# Reshaping a minibinder against a DUF6894 protein

A phenylalanine lies on a strand of the target, a DUF6894 domain-containing protein from Alphaproteobacteria, at the center of a greasy patch bordered by an acidic helix and an acidic loop. A 77-residue minibinder covers this site. Nothing here was measured at the bench: every structure and outcome is a computed prediction.

Target sequence: MPRFYINFRNADEIAKDDIGVELPSLEDARAVALISAREIVADNIKGNAKNPLEAVIITGESGEDLMTIPARDVLPESLKK

Starting binder: HIYYRSASVLAQLIGNPSIDPMELFKENGLEEELIELAKLSDKELLEILLEIAKKYGIKKSQPHIMYVVKKIKKYAQ

Predicted complex (target, then binder):
């Protein structure tokens, strides 16, 4: 079963996932990444974070970038503007 | 046994990952405990946080908890 790494980027750094999760597909990894990103964004809003999440980045076993989801894309449409 | 003094503070971090770990640990008199936690391997710390989340009934995804791991690991110096 493939292993995906779910990394979180803010203005200062990337919090790199060096453990990863075993999931059947990139589409499943996208679903997990979205859940996790929404959790972090919700906390950023609650705490009025200085360095809120900018993106979640899914990488593969060789460190290759498979997908990047900007934080704005995890929000309801009405909150983007 | 291990990290009993830190368990509730760690639960707060898991539930509120925007909080600076050092600020919260200092408020609770546990700065040295944070430094020792930060020296653990990522896997060891993840396992501790997963157990704490389970104990406190905190339902967060593993990548969320791994994000908290990386925030703690910044203080390994």
């Amino acid at each position: 079963m493939p292993r995906f790494y779910i990394n979180f980027r803010n203005a200062d750094e990337i919090a790199k996932d060096d453990i990863g999760v075993e999931l059947p597909s990139l589409e499943d990894a996208r679903a997990v990444a979205l859940i996790s990103a929404r959790e972090i964004v919700a906390d950023n809003i609650k705490g009025n974070a200085k360095n809120p999440l900018e993106a979640v980045i899914i990488t593969g076993e060789s460190g290759e970038d498979l997908m990047t989801i900007p934080a704005r894309d995890v929000l309801p449409e009405s909150l983007k503007k | 046994h291990i990290y009993y003094r830190s368990a509730s503070v760690l639960a707060q971090l898991i539930g509120n990952p925007s909080i600076d770990p050092m600020e919260l640990f200092k408020e609770n008199g546990l700065e040295e405990e944070l430094i020792e936690l930060a020296k653990l391997s990522d896997k060891e710390l993840l396992e501790i946080l997963l157990e704490i989340a389970k104990k406190y009934g905190i339902k967060k995804s593993q990548p969320h908890i791994m994000y908290v791991v990386k925030k703690i690991k910044k203080y390994a110096q």

Initially, the binder's helix 5 lies across the patch, while its loop around Pro17 meets the target's Asp43. Each mutant is built on the current lead, the best design so far, and compared with it. Residues belong to the binder unless marked as the target's.

## D42L and K60Y

The D42L/K60Y mutant ranks far lower than the starting design. Asp42, in helix 4, touches target Asp18 and Ile19, and loop residue Lys60 grazes target Glu39. Leucine would remove a like-charge pairing with target Asp18, but the mutant cannot be placed reliably, leaving the cause unclear.

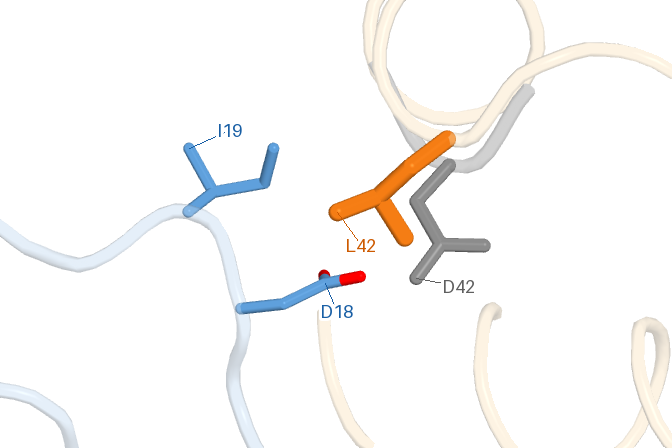
D42L laid onto the earlier pose near target Asp18 and Ile19, with the old side chain gray, the new one orange and target residues blue. Each close-up shows one of several predicted models, with close polar atoms joined by dashes; a bond that most other predictions lack is treated as absent in the text.

## K74A

K74A is predicted to diminish binding. Lys74, in helix 5, forms a salt bridge with target Glu13, whereas the short, neutral alanine makes no lasting contact. Ser18 also loses its hydrogen bond to target Asn44. A side chain that can reach the glutamate seems useful.

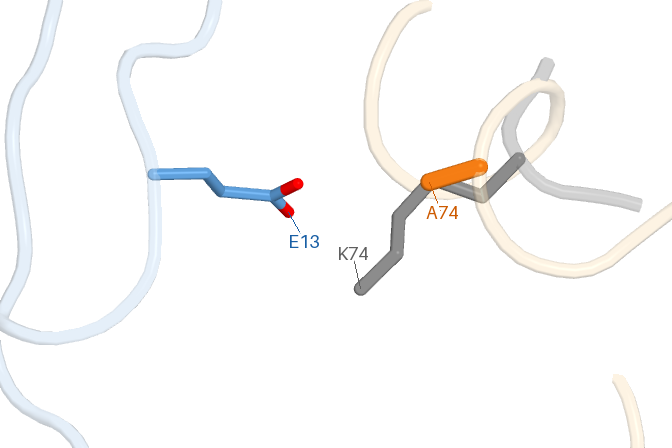
K74A beside target Glu13.

## G15R and N16F

Together, G15R and N16F rank higher and give a new lead. Position 15, ending helix 1, only brushes target Asp43 before and after. In the following loop, Phe16 keeps asparagine's light touch on that aspartate and also skims target Lys46, while Gln62 gains contact with target Val21. Extra nonpolar contact may help, but neither mutation can be credited alone.

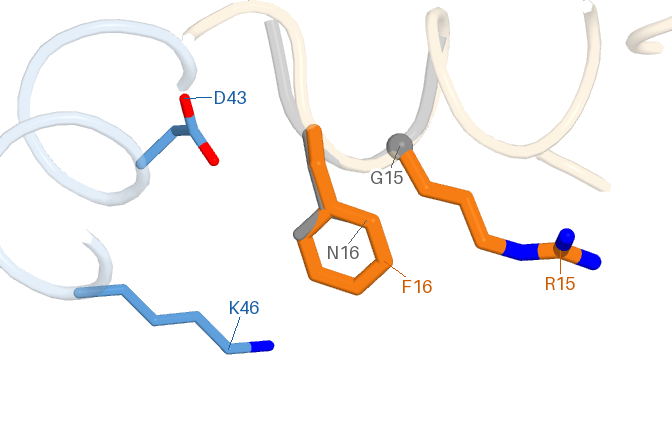
G15R and N16F near target Asp43 and Lys46.

## Q62L

With Q62L, the design ranks lower. Gln62, in helix 5, hydrogen-bonds to the backbone of target Gly20 and leans on target Val21. Leucine cannot make that bond and hardly reaches the valine, and Ser61 loses its bond to target Ser36. The exposed backbone probably favors a long, polar partner.

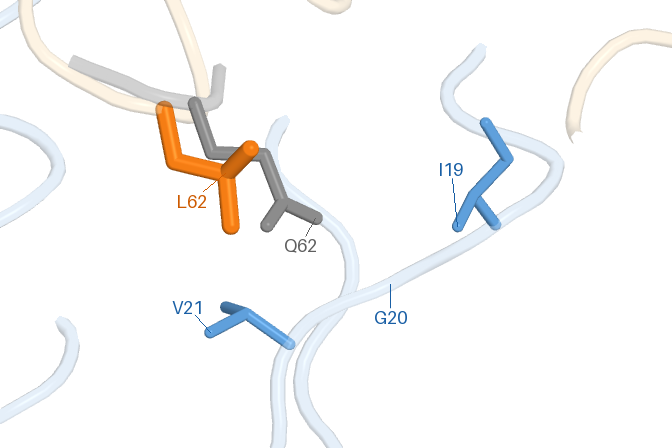
Q62L with target Ile19, Gly20 and Val21.

## M66R and K70R

Combining M66R and K70R is predicted to diminish binding sharply. In helix 5, Met66 covers target Asp17 and Ile19, and Lys70 lies against target Ala15 and Lys16. The arginines add salt bridges, Arg66 to target Asp17 and Arg70 to target Asp18. However, the hydrogen bonds from Ser61 to target Ser36 and from Gln62 to target Gly20 disappear, suggesting that the bulky pair unsettles the helix.

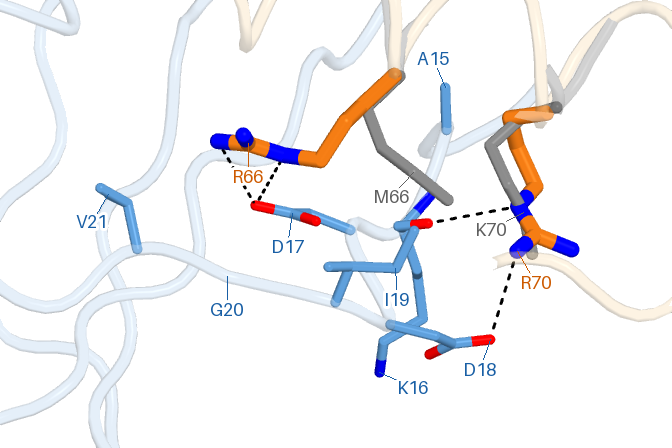
M66R and K70R along the target stretch from Ala15 to Val21.

## F16L and K74R

The mutant carrying F16L and K74R ranks far lower. Leu16 rests on target Lys46, which Phe16 only skimmed, but no longer brushes target Asp43. Arg74 preserves the salt bridge with target Glu13. These modest changes do not explain so large a drop.

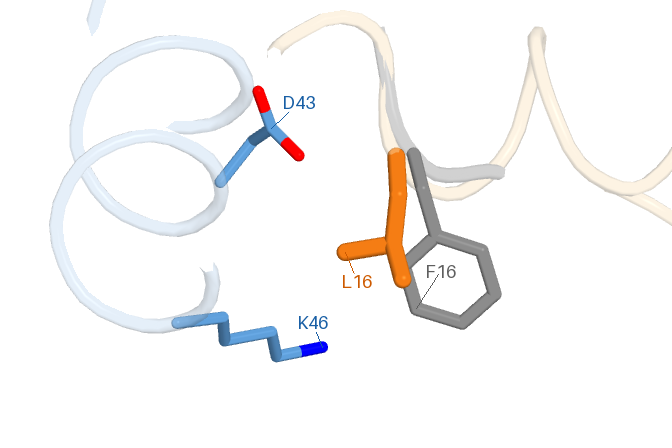
F16L near target Asp43 and Lys46.

## F16L and M66L

Pairing F16L with M66L also ranks far below the current lead. No dependable arrangement emerges to replace Phe16's light contacts or Met66's cover of target Asp17 and Ile19. Its presence in both pairs makes Leu16 a suspect, although it is not tested alone.

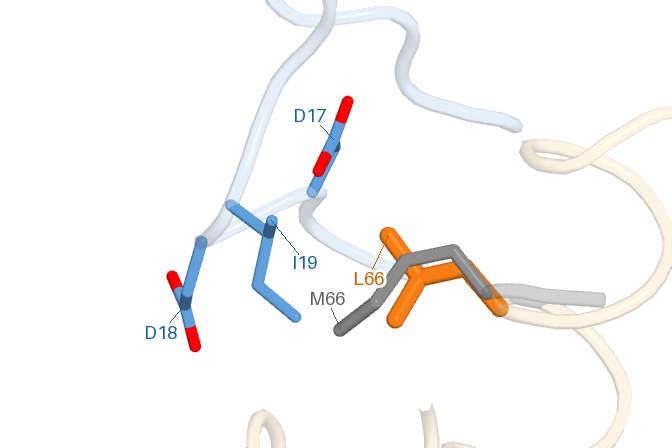
M66L beside target Asp17, Asp18 and Ile19.

## P17L and L46H

P17L with L46H is predicted to diminish binding greatly. In the lead, Pro17 sits against target Asp43, and Leu46 in helix 4 meets target Ile19. Polar histidine may be a poor match for isoleucine, but the mutant's placement is too uncertain to tell.

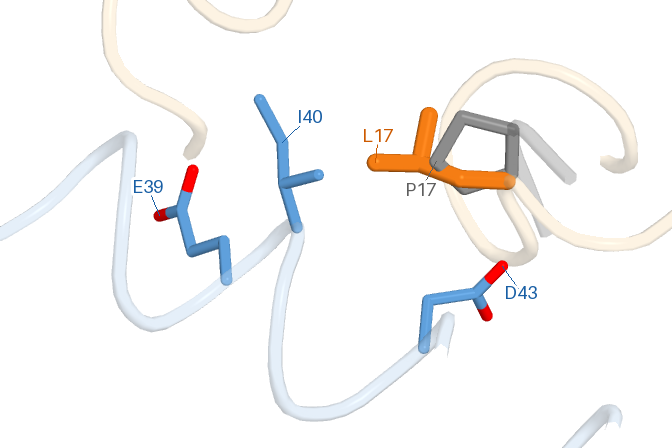
P17L near target Glu39, Ile40 and Asp43.

## R15Y and Q62S

The R15Y/Q62S combination ranks much lower. Its docking is unresolved, so only the old contacts offer clues: Arg15 merely grazes target Asp43, while Gln62 bonds to target Gly20. Serine may be too short to take over that bond.

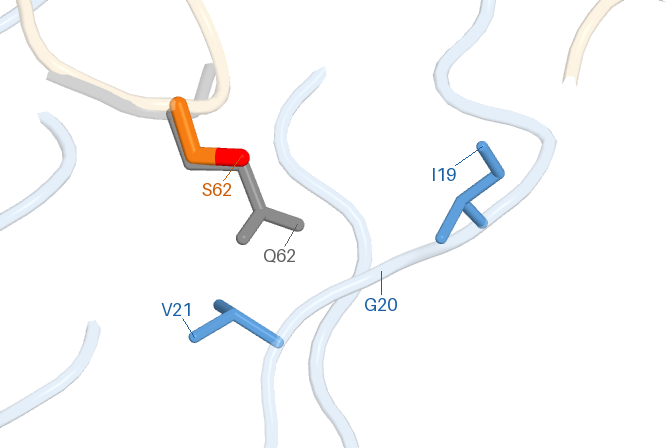
Q62S with target Ile19, Gly20 and Val21.

## F16W and P17H

Introducing F16W and P17H ranks far lower. Trp16 settles on target Lys46, and His17 keeps proline's contact with target Asp43 while adding a hydrogen bond to it and touching target Ile40. Elsewhere, Ser18 lets go of target Asn44, Gln62 of target Val21, and Met66 of target Asp17. The larger rings may gain locally at their neighbors' expense.

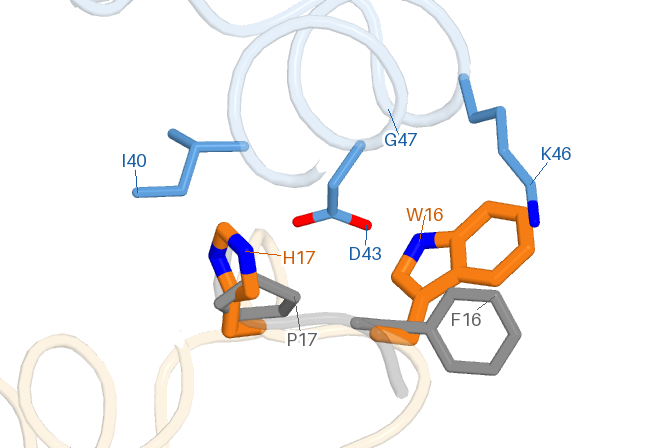
F16W and P17H with target Ile40, Asp43, Lys46 and Gly47.

## K60R and H64Y

K60R plus H64Y is predicted to boost binding, and both join the current lead. Arg60 lies against target Glu39, as lysine did. In helix 5, Tyr64 gives up histidine's hydrogen bond to that glutamate but spans both it and target Ile40. Broader nonpolar coverage is a plausible reason, though arginine's share is unknown.

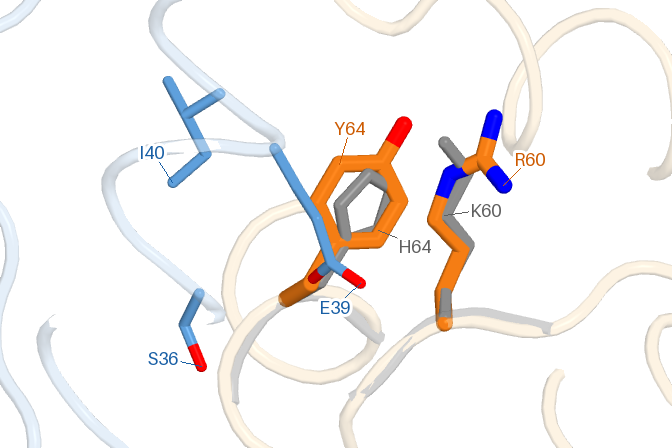
K60R and H64Y near target Ser36, Glu39 and Ile40.

## S18D and Y64R

The design ranks lower with S18D and Y64R. Asp18 trades serine's hydrogen bonds with target Asp43 for a bond to target Asn44 and contact with target Ala49. Arg64 still covers target Glu39 and Ile40, and both it and Arg60 form salt bridges with target Asp43. These may not repay the lost serine bonds and ring, especially as Arg60 now approaches the positive target Lys46.

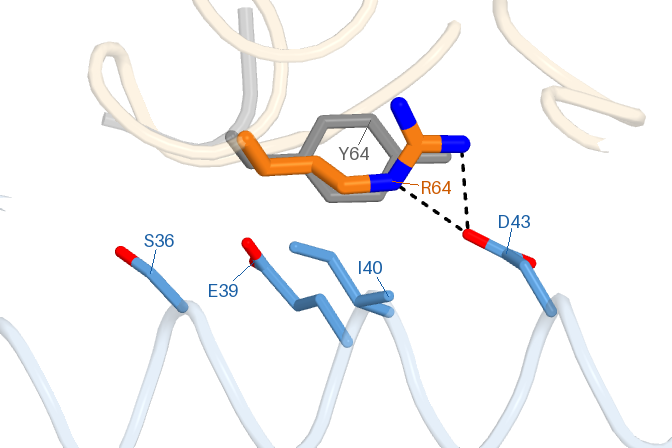
Y64R with target Ser36, Glu39, Ile40 and Asp43.

## M66V and K74H

M66V with K74H ranks about level, so the lead stays unchanged. The smaller Val66 keeps target Asp17 but loses target Ile19, and His74 retains only a faint touch on target Glu13. A new salt bridge from Lys70 to target Asp18 may compensate. Lys74's own bridge thus appears dispensable in this setting.

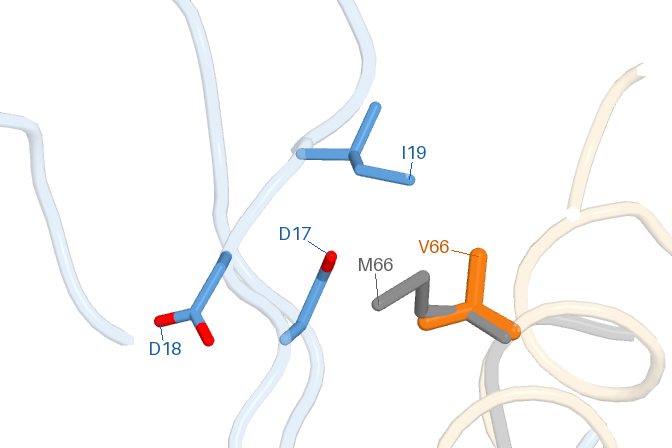
M66V beside target Asp17, Asp18 and Ile19.

## F16D and S61L

F16D and S61L together are predicted to diminish binding severely. Asp16 makes no stable contact where Phe16 brushed target Asp43. Ser61, in the loop before helix 5, hydrogen-bonds to target Ser36 and Glu39, whereas leucine lies against target Val32 and Ile35 instead. Either the lost bonds or a negative charge near target Asp43 could be responsible.

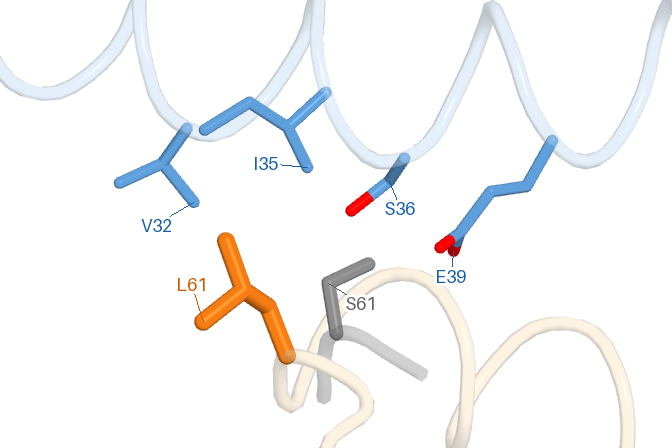
S61L with target Val32, Ile35, Ser36 and Glu39.

## K59R and P63V

The K59R/P63V mutant ranks far lower. Loop residue Lys59 scarcely meets target Glu39, but Pro63 nestles among target Ile6, Phe8 and Val32. Proline suits the first turn of a helix and presents a compact nonpolar ring, so its loss is the likelier cause, though the mutant yields no trustworthy pose.

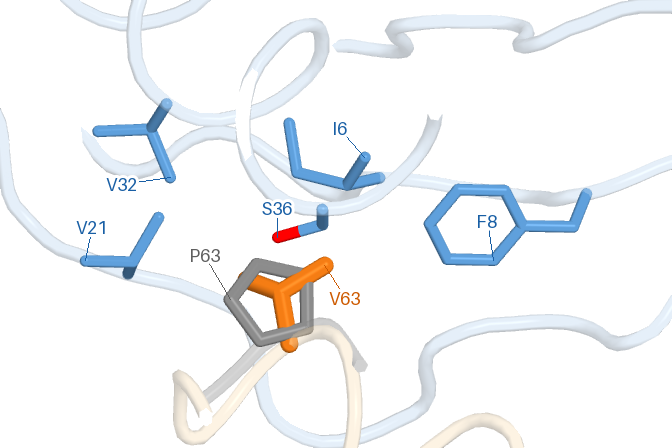
P63V among target Ile6, Phe8, Val21, Val32 and Ser36.

## P17S

P17S ranks higher and becomes the current lead. Proline simply rests against target Asp43, while serine, with a free backbone NH and a hydroxyl, bonds to it through both backbone and side chain. Ser18 shifts its bonding to that aspartate's backbone, and Phe16 settles against target Asp43 and Lys46. A small hydrogen-bond donor apparently lets this loop fit more closely.

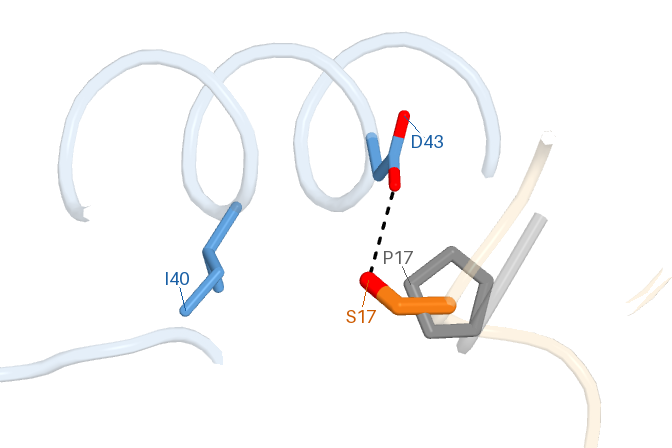
P17S beside target Ile40 and Asp43.

## S17N and P63E

S17N combined with P63E is predicted to diminish binding drastically. The model finds no convincing complex. Asparagine could disturb Ser17's bonds to target Asp43, and glutamate would put a charge in Pro63's greasy seat, where burial is costly.

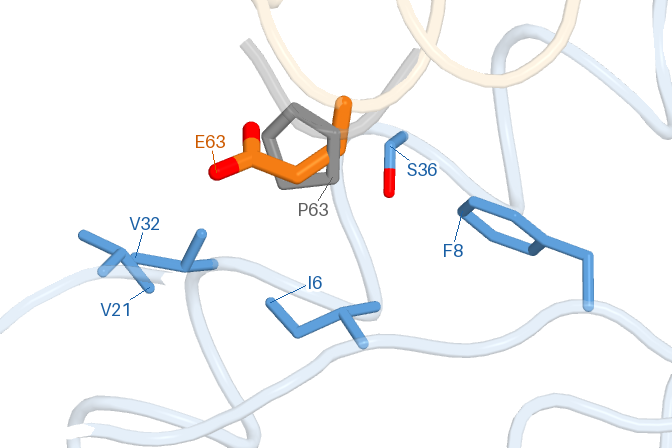
P63E among target Ile6, Phe8, Val21, Val32 and Ser36.

## F16Y and K74E

With F16Y and K74E, the mutant ranks lower. Phe16 lies across target Asp43, Lys46 and Gly47, but tyrosine keeps only the lysine, and Ser18 loses its hold on target Asp43. Glu74 replaces the salt bridge to target Glu13 with a like-charge pairing. Both changes could contribute.

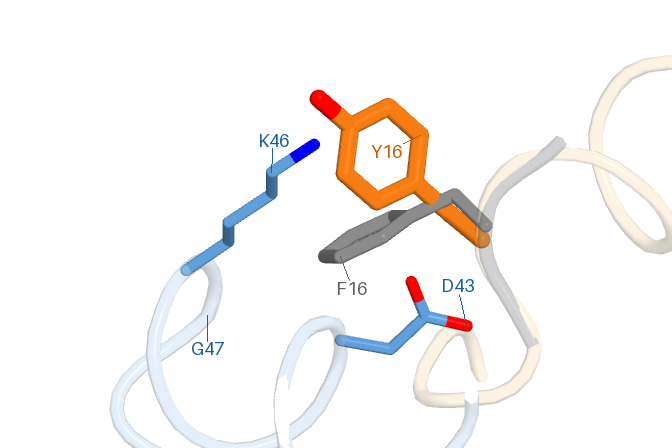
F16Y with target Asp43, Lys46 and Gly47.

## The resulting design

The best design carries G15R, N16F, P17S, K60R and H64Y. It ranks far higher than the start, and its interface is predicted with confidence. In this model, Arg60 also forms a salt bridge with target Asp43, and Tyr64 hydrogen-bonds to the same residue.

Final binder: HIYYRSASVLAQLIRFSSIDPMELFKENGLEEELIELAKLSDKELLEILLEIAKKYGIKRSQPYIMYVVKKIKKYAQ

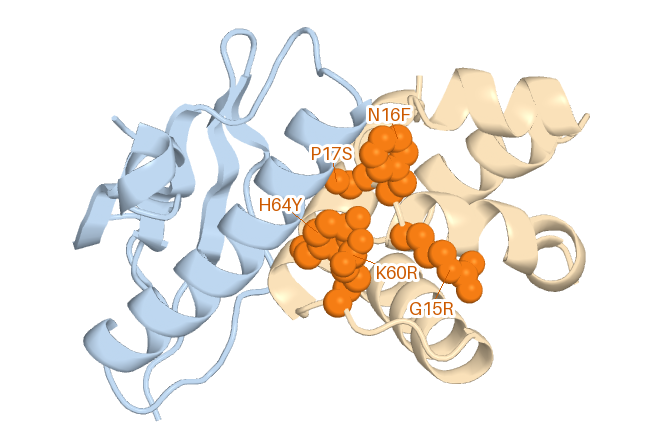
The final complex, with the target pale blue, the binder pale orange and side chains that differ from the start as orange spheres.

## What this target wants

The predictions favor nonpolar cover over the target's Phe8 patch: compact Pro63, flanked by aromatic Tyr64 and the untested Tyr67, with Leu46 and Met66 on target Ile19. Around it they favor well-placed hydrogen bonds, from small serines at 17 and 18 to target Asp43 and Asn44, from Ser61 to target Ser36 and Glu39, and from the longer Gln62 to the backbone of target Gly20.

At the edges, the preferred design has Phe16 against target Lys46, and positive side chains at 60, 70 and 74 facing target Asp43, Asp18 and Glu13. Support for most individual choices is tentative, since only K74A, Q62L and P17S stand alone.

The predictions argue against leucine at 62 and alanine at 74. Less directly, they discourage replacing Phe16, Ser61 or Pro63, placing acids opposite the target's acids, and adding salt bridges at the cost of existing hydrogen bonds.